Engineer: One arginine stands out at this site on a bacterial DUF4143 domain-containing protein, because the starting nanobody meets it with both CDR2 and the framework.

The target is: MAGPLFESLVTLTVRVAAQVHRARIGHLRTSRGDREIDLVVEGLDGQVVAIEVKLSATVGDADVRHLLWLRDQMPDDVADLVVVTTGKYAYRRPDGVAVIPLGLLGA

The starting nanobody is: EVQLVESGGGLVQPGGSLRLSCAASGFTISDYAMSWVRQAPGKGLEWIGRINTKDIMFYNPSLESLVTISRDNSKNTLYLQMNSLRAEDTATYYCARGAPGSWMFSLLNLDYWGQGTTVTVSS

Folding the sequences together gives this model.
Amino acid sequence: MAGPLFESLVTLTVRVAAQVHRARIGHLRTSRGDREIDLVVEGLDGQVVAIEVKLSATVGDADVRHLLWLRDQMPDDVADLVVVTTGKYAYRRPDGVAVIPLGLLGA
Amino acid sequence: EVQLVESGGGLVQPGGSLRLSCAASGFTISDYAMSWVRQAPGKGLEWIGRINTKDIMFYNPSLESLVTISRDNSKNTLYLQMNSLRAEDTATYYCARGAPGSWMFSLLNLDYWGQGTTVTVSS
């Protein structure tokens, strides 16, 4: 699956789920451009789930670096950190980041 | 007294760029989350993005490649840079102040709004 198509499908899936829960969705960048997070979902209570999208089945430390930075910046506001992948299995990394295949996000 | 005054709107051709300004008075913009919102003719309000007190920017994902929010704290001014403008970007653009500490992406908790500046994208 091409990267832009995969990212669009993930964004649509997250947007539909956010609408059902009356949550808002955004894209995060810093002013220096040194940090970027594909999707941030904010619930009505102000808690956020930050989501990176990776066109791969594998997740390394570099893939979660900006998510972990965000948790450090806003520890009271971040409910979870997620990487969405093309893999088959959901799991949780030792650092607490959830890895979730796109096929398991839906419904 | 809190005031927000947008400027920089006007007529621009498709594919063009424009930078909008929002001059703030009566408060220090670095103390608040600041947002840009637009309203196309006959349409509802559409949130564009927000910059928080830590200079972290959050954007509507459908617009993130076209816009950049920044602020100059020494001038107490918020900016919206827009590139590759299209006819559907024709709208009135508003800046608005969020409550201190707000992380909300939505139109909720925006307590002060400017009068808006109009951007028309047309040949």
């Amino acid at each position: 699956m091409a990267g832009p198509l995969f990212e669009s499908l993930v964004t649509l899936t997250v947007r539909v789920a956010a609408q059902v829960h009356r949550a808002r969705i955004g894209h995060l960048r810093t002013s220096r451009g040194d940090r970027e997070i594909d999707l941030v979902v904010e619930g009505l209570d102000g808690q956020v789930v930050a989501i990176e999208v990776k066109l791969s089945a594998t997740v390394g430390d570099a893939d979660v670096r900006h998510l972990l930075w965000l948790r450090d910046q806003m520890p009271d506001d971040v409910a979870d950190l997620v990487v969405v992948t093309t893999g088959k299995y959901a799991y949780r990394r030792p650092d607490g980041v959830a890895v979730i295949p796109l096929g398991l996000l839906g419904a | 007294e809190v005031q927000l005054v947008e400027s920089g709107g006007g007529l621009v051709q498709p594919g063009g760029s424009l930078r909008l300004s929002c001059a703030a008075s009566g408060f220090t913009i670095s103390d608040y989350a600041m947002s840009w919102v637009r309203q196309a003719p006959g349409k509802g309000l559409e949130w564009i993005g927000r910059i928080n007190t830590k200079d972290i920017m959050f954007y509507n994902p459908s617009l993130e490649s076209l816009v950049t929010i920044s602020r100059d704290n020494s001038k107490n001014t918020l900016y919206l840079q827009m590139n590759s403008l299209r006819a559907e970007d024709t709208a009135t653009y508003y800046c608005a102040r969020g409550a201190p500490g707000s992380w909300m992406f939505s139109l909720l908790n925006l307590d002060y709004w400017g009068q808006g500046t109009t951007v028309t994208v047309s040949s």

How do they fit together?

Analyst: That is target Arg29, with each chain numbered sequentially, not by an antibody scheme. The binder's CDR2 pairs backbone to backbone with the target strand carrying His27 and Arg29, while CDR3 lies against target Arg24, Val40 and Glu42. All structures and binding outcomes here come from computation, and none from measurement. Each candidate is made from the best design so far, the reference, and compared with it.

Engineer: What does Ser102Gly do in CDR3?

Analyst: Predicted affinity falls. The serine has no stable contact with the target, and the glycine candidate cannot be placed reliably, so contacts do not explain the loss. Glycine may make the loop too flexible.

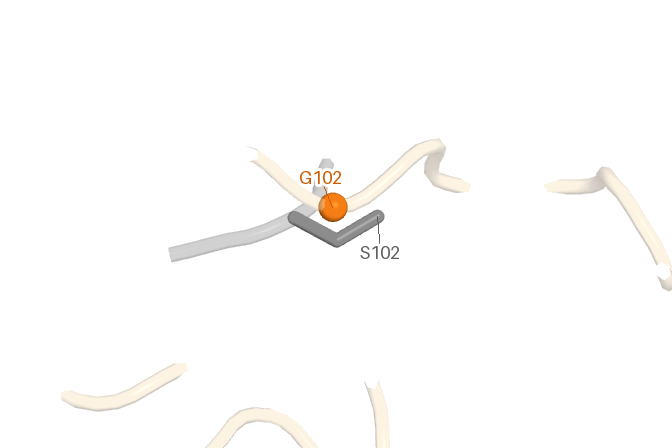
Ser102Gly, with the old side chain gray and the new residue orange; target residues, blue in close-ups, are too distant to appear. The close-ups each come from a single predicted structure, whose polar contacts are dashed; the description keeps to bonds found in a majority of the models.

Engineer: And Lys54Leu, in CDR2?

Analyst: Predicted affinity holds about level, and the reference keeps lysine. Lys54 hydrogen-bonds to the backbone of target Gln73, which a leucine side chain cannot do. That bond may be worth little, though the candidate's pose is uncertain.

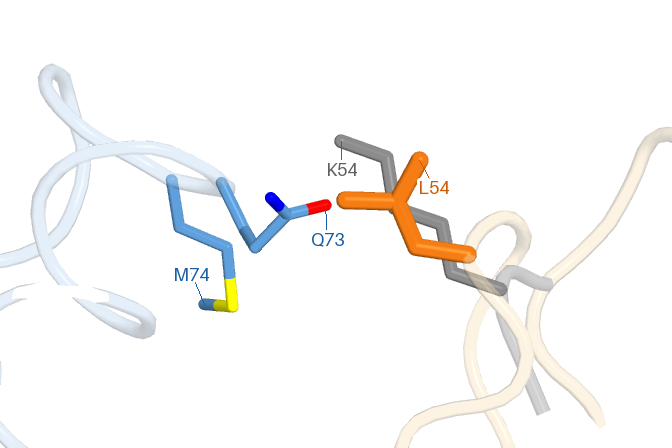
Lys54Leu beside target Gln73 and Met74.

Engineer: How does Phe58Arg fare in the same loop?

Analyst: It lowers predicted affinity. Phe58 rests on target Leu28 and Val40, both hydrophobic. No dependable pose emerges with arginine, but a charged group is probably a poor match for that greasy patch.

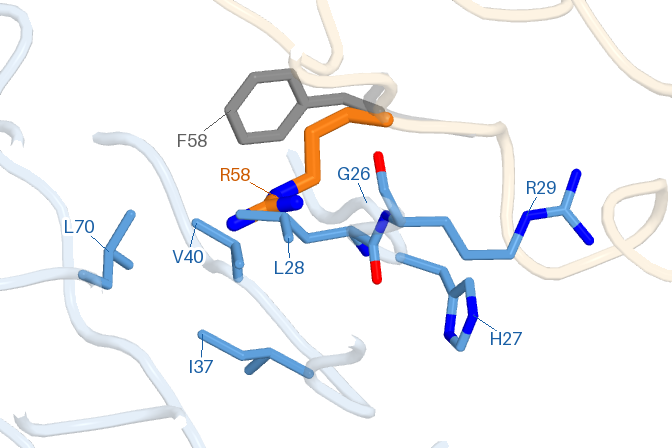
Phe58Arg laid onto the reference pose, near target Leu28, Val40 and Leu70.

Engineer: What about Asp55Asn in CDR2 together with Phe105Tyr in CDR3?

Analyst: Predicted affinity falls for the pair. Asp55 shares a backbone hydrogen bond with target Ser31, and Phe105 nestles among target Arg24, Ile25, Gly26, Val40 and Glu42. One mutation removes a charge and the other adds a hydroxyl, but the new arrangement is unclear and neither can be blamed alone.

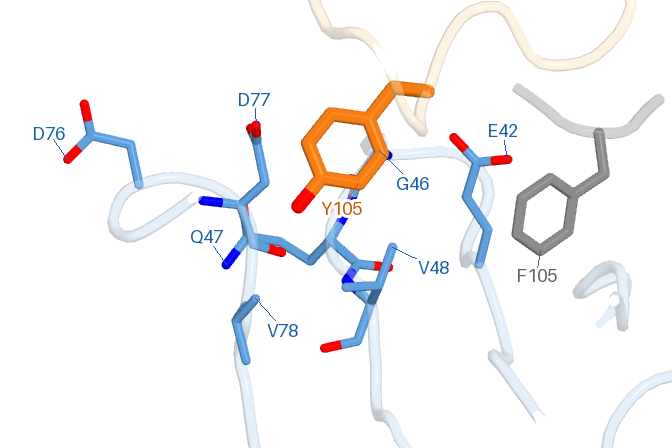
Phe105Tyr laid onto the reference pose, with target Glu42, Val48 and Asp77.

Engineer: What happens with Phe105Ser by itself?

Analyst: There is a fall in predicted affinity. The serine candidate has no trustworthy placement, but such a short, polar side chain presumably cannot cover the surface that the ring occupies between target Arg24 and Val40.

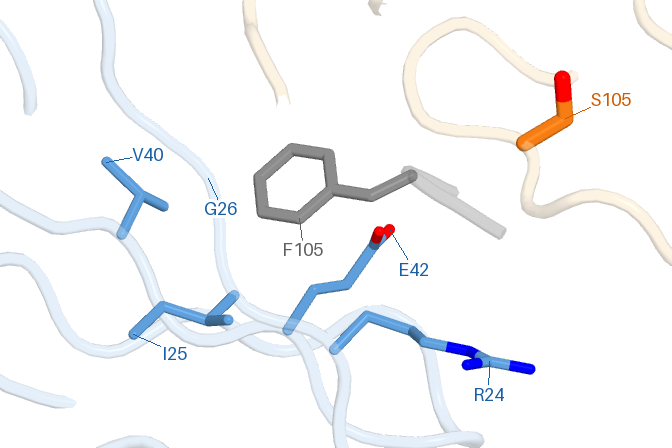
Phe105Ser superimposed on the reference pose, with target Arg24, Val40 and Glu42.

Engineer: And its neighbour, Ser106Gln?

Analyst: Predicted affinity drops. Ser106 sits against target Arg24. The longer glutamine might crowd that spot, although its own contacts cannot be assigned with confidence.

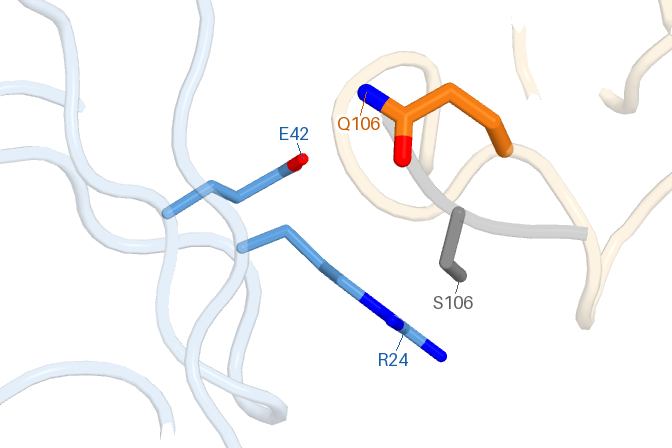
Ser106Gln laid onto the reference pose, beside target Arg24 and Glu42.

Engineer: What comes of combining Met57Thr in CDR2 with Leu108Glu in CDR3?

Analyst: Predicted affinity rises sharply, and this candidate becomes the reference. Met57 lies along target Arg29, Thr30 and Ser31. Threonine gives up that packing, keeps the backbone pairing with Arg29 and adds a hydrogen bond to that residue's backbone. Leu108 has no consistent partner, whereas glutamate forms a salt bridge with target Arg24. Elsewhere, binder Ile56 gains contact with target Gln73 and Met74, and binder Thr68 hydrogen-bonds to Arg29. This comparison cannot divide the credit between the mutations.

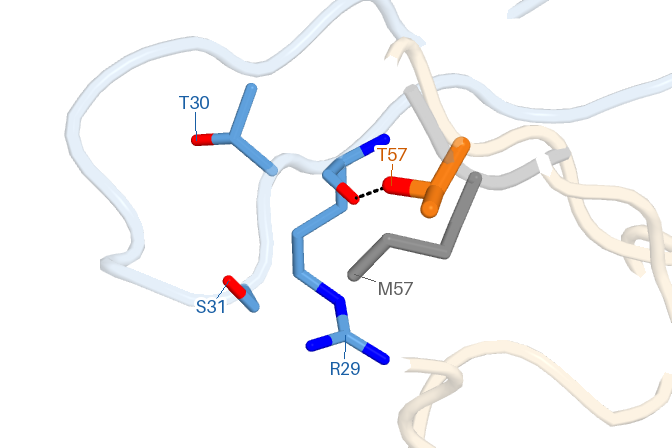
Met57Thr alongside target Arg29, Thr30 and Ser31.

Engineer: Where does Glu108Ala leave things?

Analyst: With lower predicted affinity. Alanine loses the salt bridge to target Arg24 and makes no lasting contact in its place. Since only this position changes, the result suggests that the charge pair contributes in its own right.

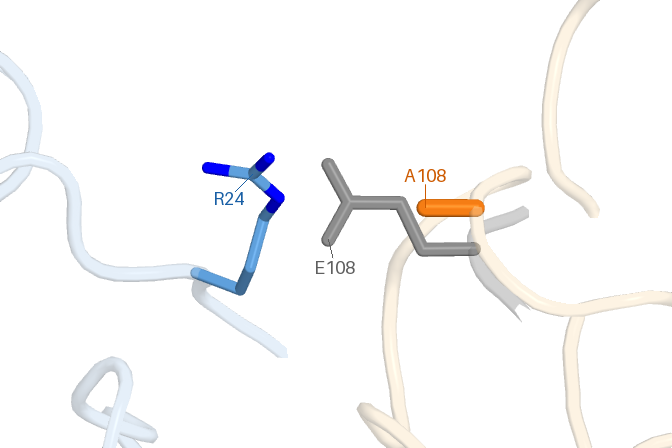
Glu108Ala opposite target Arg24.

Engineer: Back in CDR2, what does Tyr59Leu do?

Analyst: Predicted affinity falls steeply. The backbone pairing with target His27 survives, but leucine leans on His27 where tyrosine lies against target Arg29. Binder Thr68 also loses its hydrogen bond to Arg29. The tyrosine's broad ring may hold the arginine in place for its other partners.

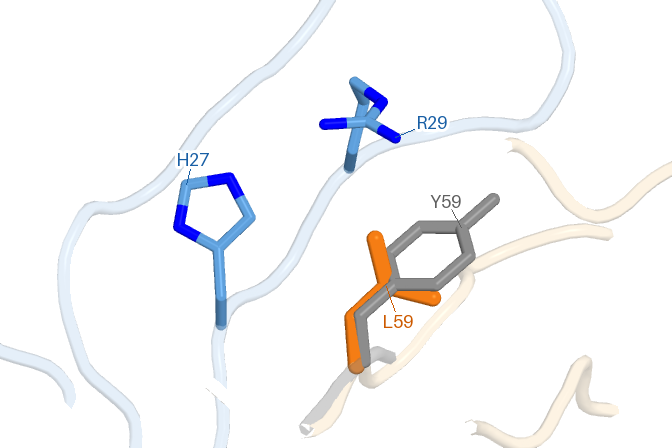
Tyr59Leu with target His27 and Arg29.

Engineer: How about Phe58Trp?

Analyst: That brings a large fall in predicted affinity. In this reference, Phe58 fits against target Leu28, Val40 and Met74. Tryptophan is also aromatic, but its double ring may be too bulky there. Without a reliable pose, that remains an inference.

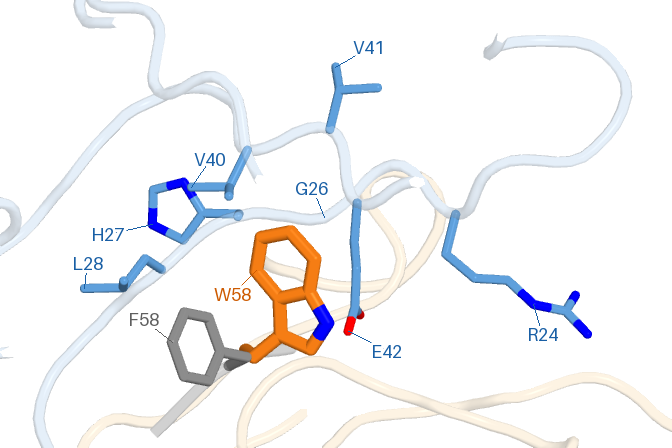
Phe58Trp near target Gly26, Leu28 and Val40.

Engineer: What is the result of Phe105Leu?

Analyst: Predicted affinity goes down. Leucine still touches target Arg24 and Glu42, and its backbone still hydrogen-bonds to Glu42, but it misses target Ile25, Gly26 and Val40. Being hydrophobic seems insufficient without the reach of the flat ring.

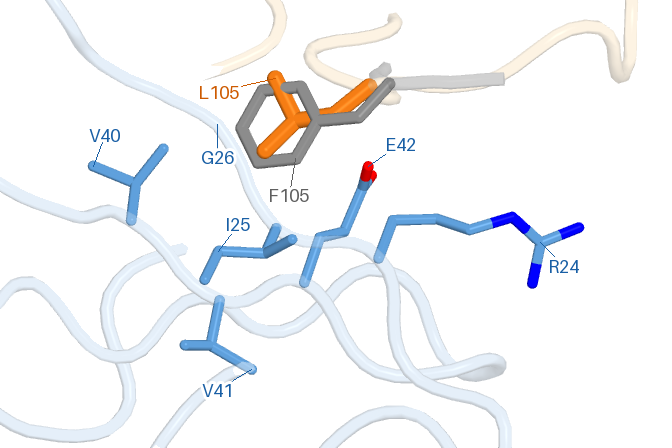
Phe105Leu among target Arg24, Ile25, Gly26, Val40 and Glu42.

Engineer: And Tyr59His?

Analyst: Predicted affinity falls a long way. Tyrosine pairs with the backbone of target His27 and supports target Arg29, while the histidine candidate's contacts are unresolved. Taken with leucine, this suggests that the arginine prefers a large, electron-rich ring to a smaller ring or an aliphatic chain.

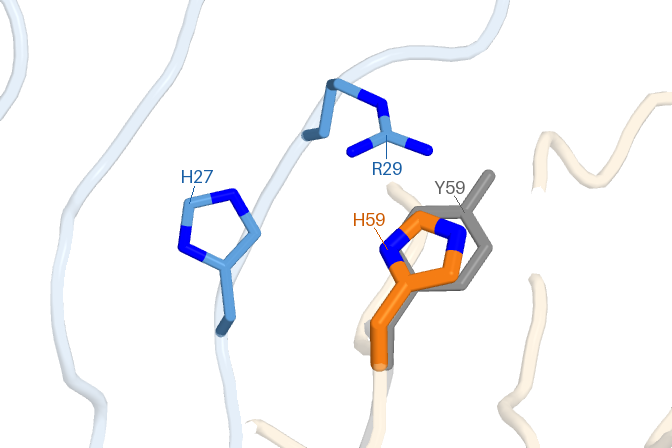
Tyr59His beside target His27 and Arg29.

Engineer: What does Thr57Glu give?

Analyst: A fall in predicted affinity. Glutamate keeps the backbone pairing with target Arg29, touches target Thr30 and Ser31, and hydrogen-bonds to Ser31. However, threonine's extra bond to the Arg29 backbone is gone. A short, beta-branched residue may suit this strand pairing better, despite the glutamate's new contacts.

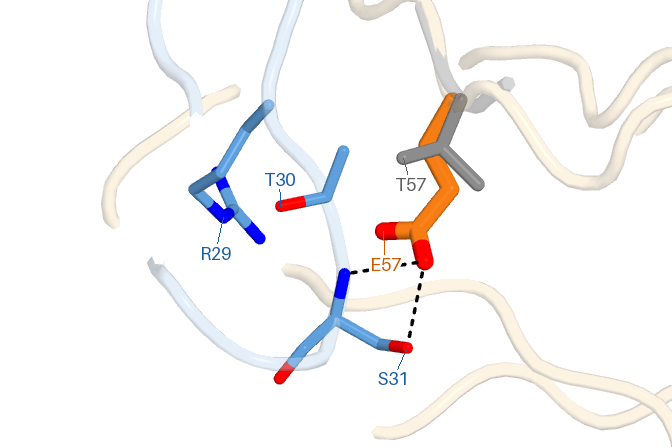
Thr57Glu with target Arg29, Thr30 and Ser31.

Engineer: How does Leu107His fare in CDR3?

Analyst: Predicted affinity rises, so His107 joins the reference. Neither leucine nor histidine keeps in contact with the target, which leaves the gain unexplained by the interface. An effect on the loop's own shape is possible.

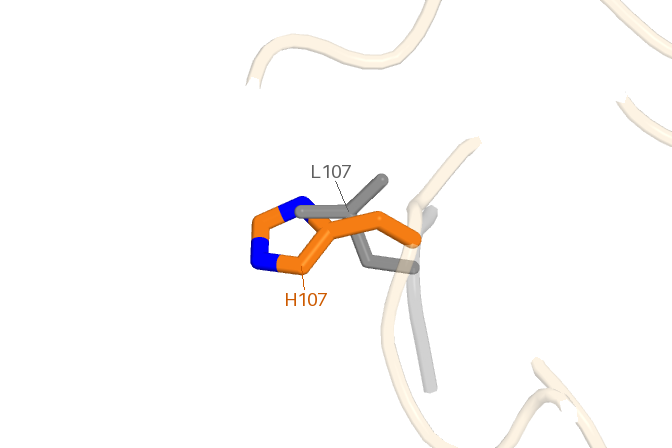
Leu107His, with no target residue near enough to draw.

Engineer: What about Phe58Ser in CDR2 with Trp103Gln in CDR3?

Analyst: Together they send predicted affinity sharply down. In the current reference, Phe58 covers target Leu28 and Val40, and Trp103 lies across target Arg24, Glu42, Gly43 and Leu44. Both aromatics become smaller polar residues, and no convincing pose results. Lost packing is a plausible cause, but each mutation's share is unknown.

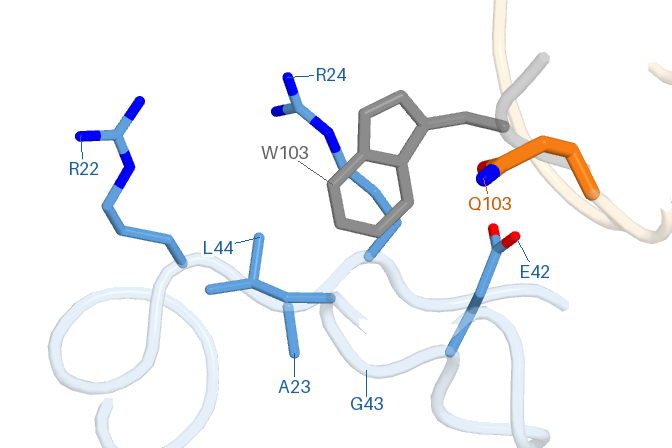
Trp103Gln laid onto the reference pose, near target Arg24, Glu42, Gly43 and Leu44.

Engineer: And Phe105Ile?

Analyst: Predicted affinity falls heavily. Isoleucine retains the backbone hydrogen bond to target Glu42 but packs only against target Arg24. Binder Trp103 also loses contact with Glu42, and binder Ser106 with Arg24. The branched side chain appears to fill the ring's space poorly and unsettle its neighbours.

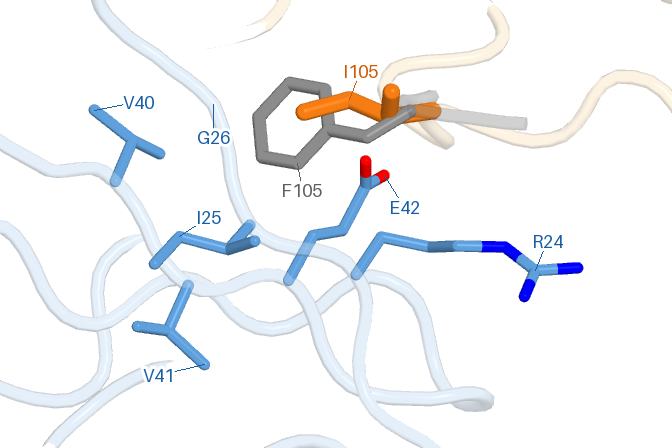
Phe105Ile among target Arg24, Gly26, Val40 and Glu42.

Engineer: What happens with Trp103Pro?

Analyst: Predicted affinity rises, making this the new reference. Of the tryptophan's partners, proline keeps only target Arg24, and binder Ser106 loses its contact with that arginine. Meanwhile binder Met104 gains packing against target Val48, Met74 and Asp77. Proline restricts the backbone, so it may favor a loop shape that seats the methionine better.

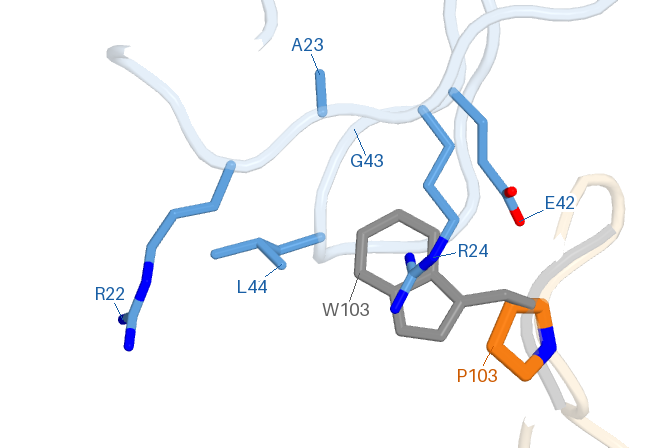
Trp103Pro near target Arg24, Glu42, Gly43 and Leu44.

Engineer: How does Phe105Asn do on that background?

Analyst: The fall in predicted affinity is large. Asparagine preserves the backbone hydrogen bond to target Glu42 but none of the ring's packing. Binder Pro103 leaves target Arg24, and binder Met104 leaves target Val48 and Asp77. Phenylalanine probably anchors this whole stretch of CDR3.

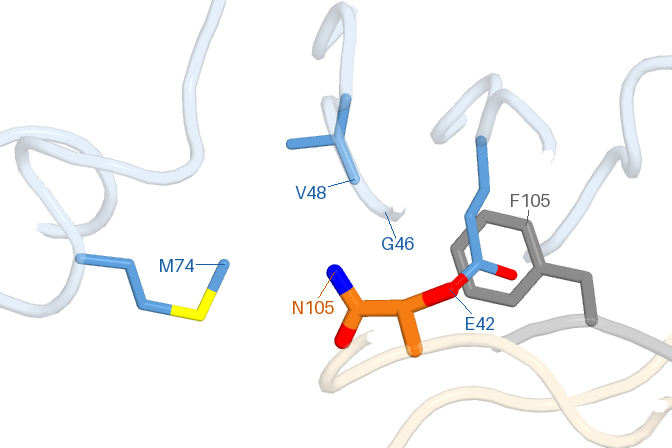
Phe105Asn, with the old binder laid onto the new pose, near target Glu42, Val48 and Met74.

Engineer: And Thr57Glu combined with Met104Tyr?

Analyst: Predicted affinity falls far below the reference. Glu57 trades threonine's extra backbone bond for a salt bridge with target Arg29 and hydrogen bonds to target Ser31. Tyr104 keeps the methionine's partners and adds a hydrogen bond to target Asp77. Binder Asp55 and Tyr59 gain contacts too. However, binder Ile56 loses target Met74, binder Phe58 loses target Val40, and binder Glu64 loses its hydrogen bond to target His27. The new polar bonds may not repay those losses. Thr57Glu is unfavorable alone on an earlier reference, but the tyrosine's effect is not isolated.

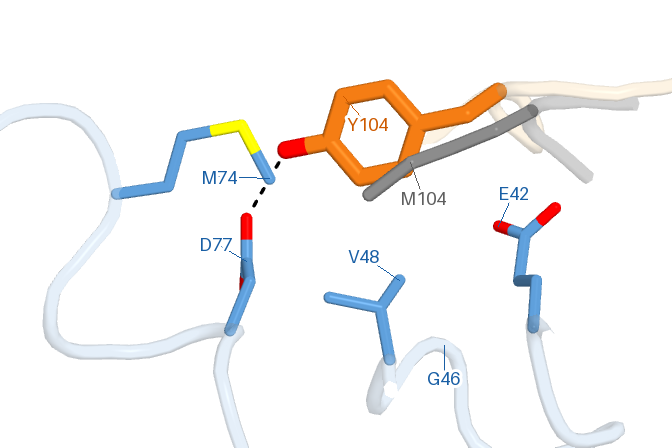
Met104Tyr against target Glu42, Val48, Met74 and Asp77.

Engineer: Which design comes out best overall?

Analyst: The one carrying Met57Thr, Trp103Pro, Leu107His and Leu108Glu. Its predicted affinity is far above the start's, and its interface is modelled with confidence.

Its sequence is: EVQLVESGGGLVQPGGSLRLSCAASGFTISDYAMSWVRQAPGKGLEWIGRINTKDITFYNPSLESLVTISRDNSKNTLYLQMNSLRAEDTATYYCARGAPGSPMFSHENLDYWGQGTTVTVSS

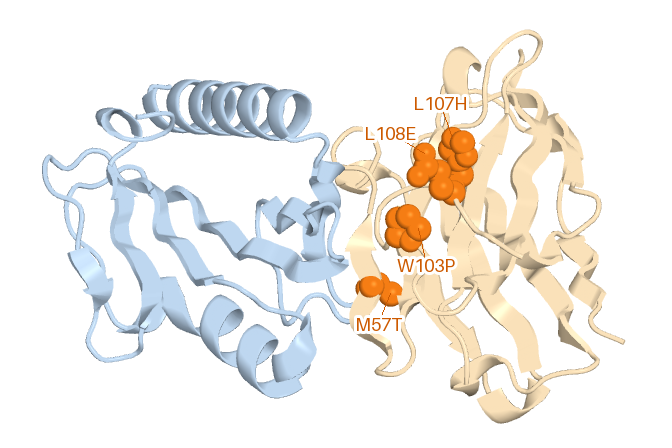
The final complex, with the target pale blue, the binder pale orange and the side chains that differ from the start as orange spheres.

Engineer: So what does this target want from a binder?

Analyst: The predictions favor a CDR2 that pairs with the backbone of target His27 and Arg29. On the binder, that means a compact threonine at 57, phenylalanine at 58 for the hydrophobic patch around target Leu28 and Val40, and tyrosine at 59 against Arg29. Binder Ile56 extends the packing, while framework Glu64 and Thr68 give Arg29 polar partners.

In CDR3, they favor phenylalanine at 105 and an acidic residue at 108 facing target Arg24, with the backbones of binder Met104 and Phe105 bonded to target Glu42. Proline at 103 and histidine at 107 are also preferred, possibly for loop shape.

They argue against replacing the aromatics at binder positions 58, 59 and 105, and against glycine at 102, glutamine at 106 or glutamate at 57. Extra hydrogen bonds do not reliably raise predicted affinity, particularly when they come with a loss of hydrophobic packing.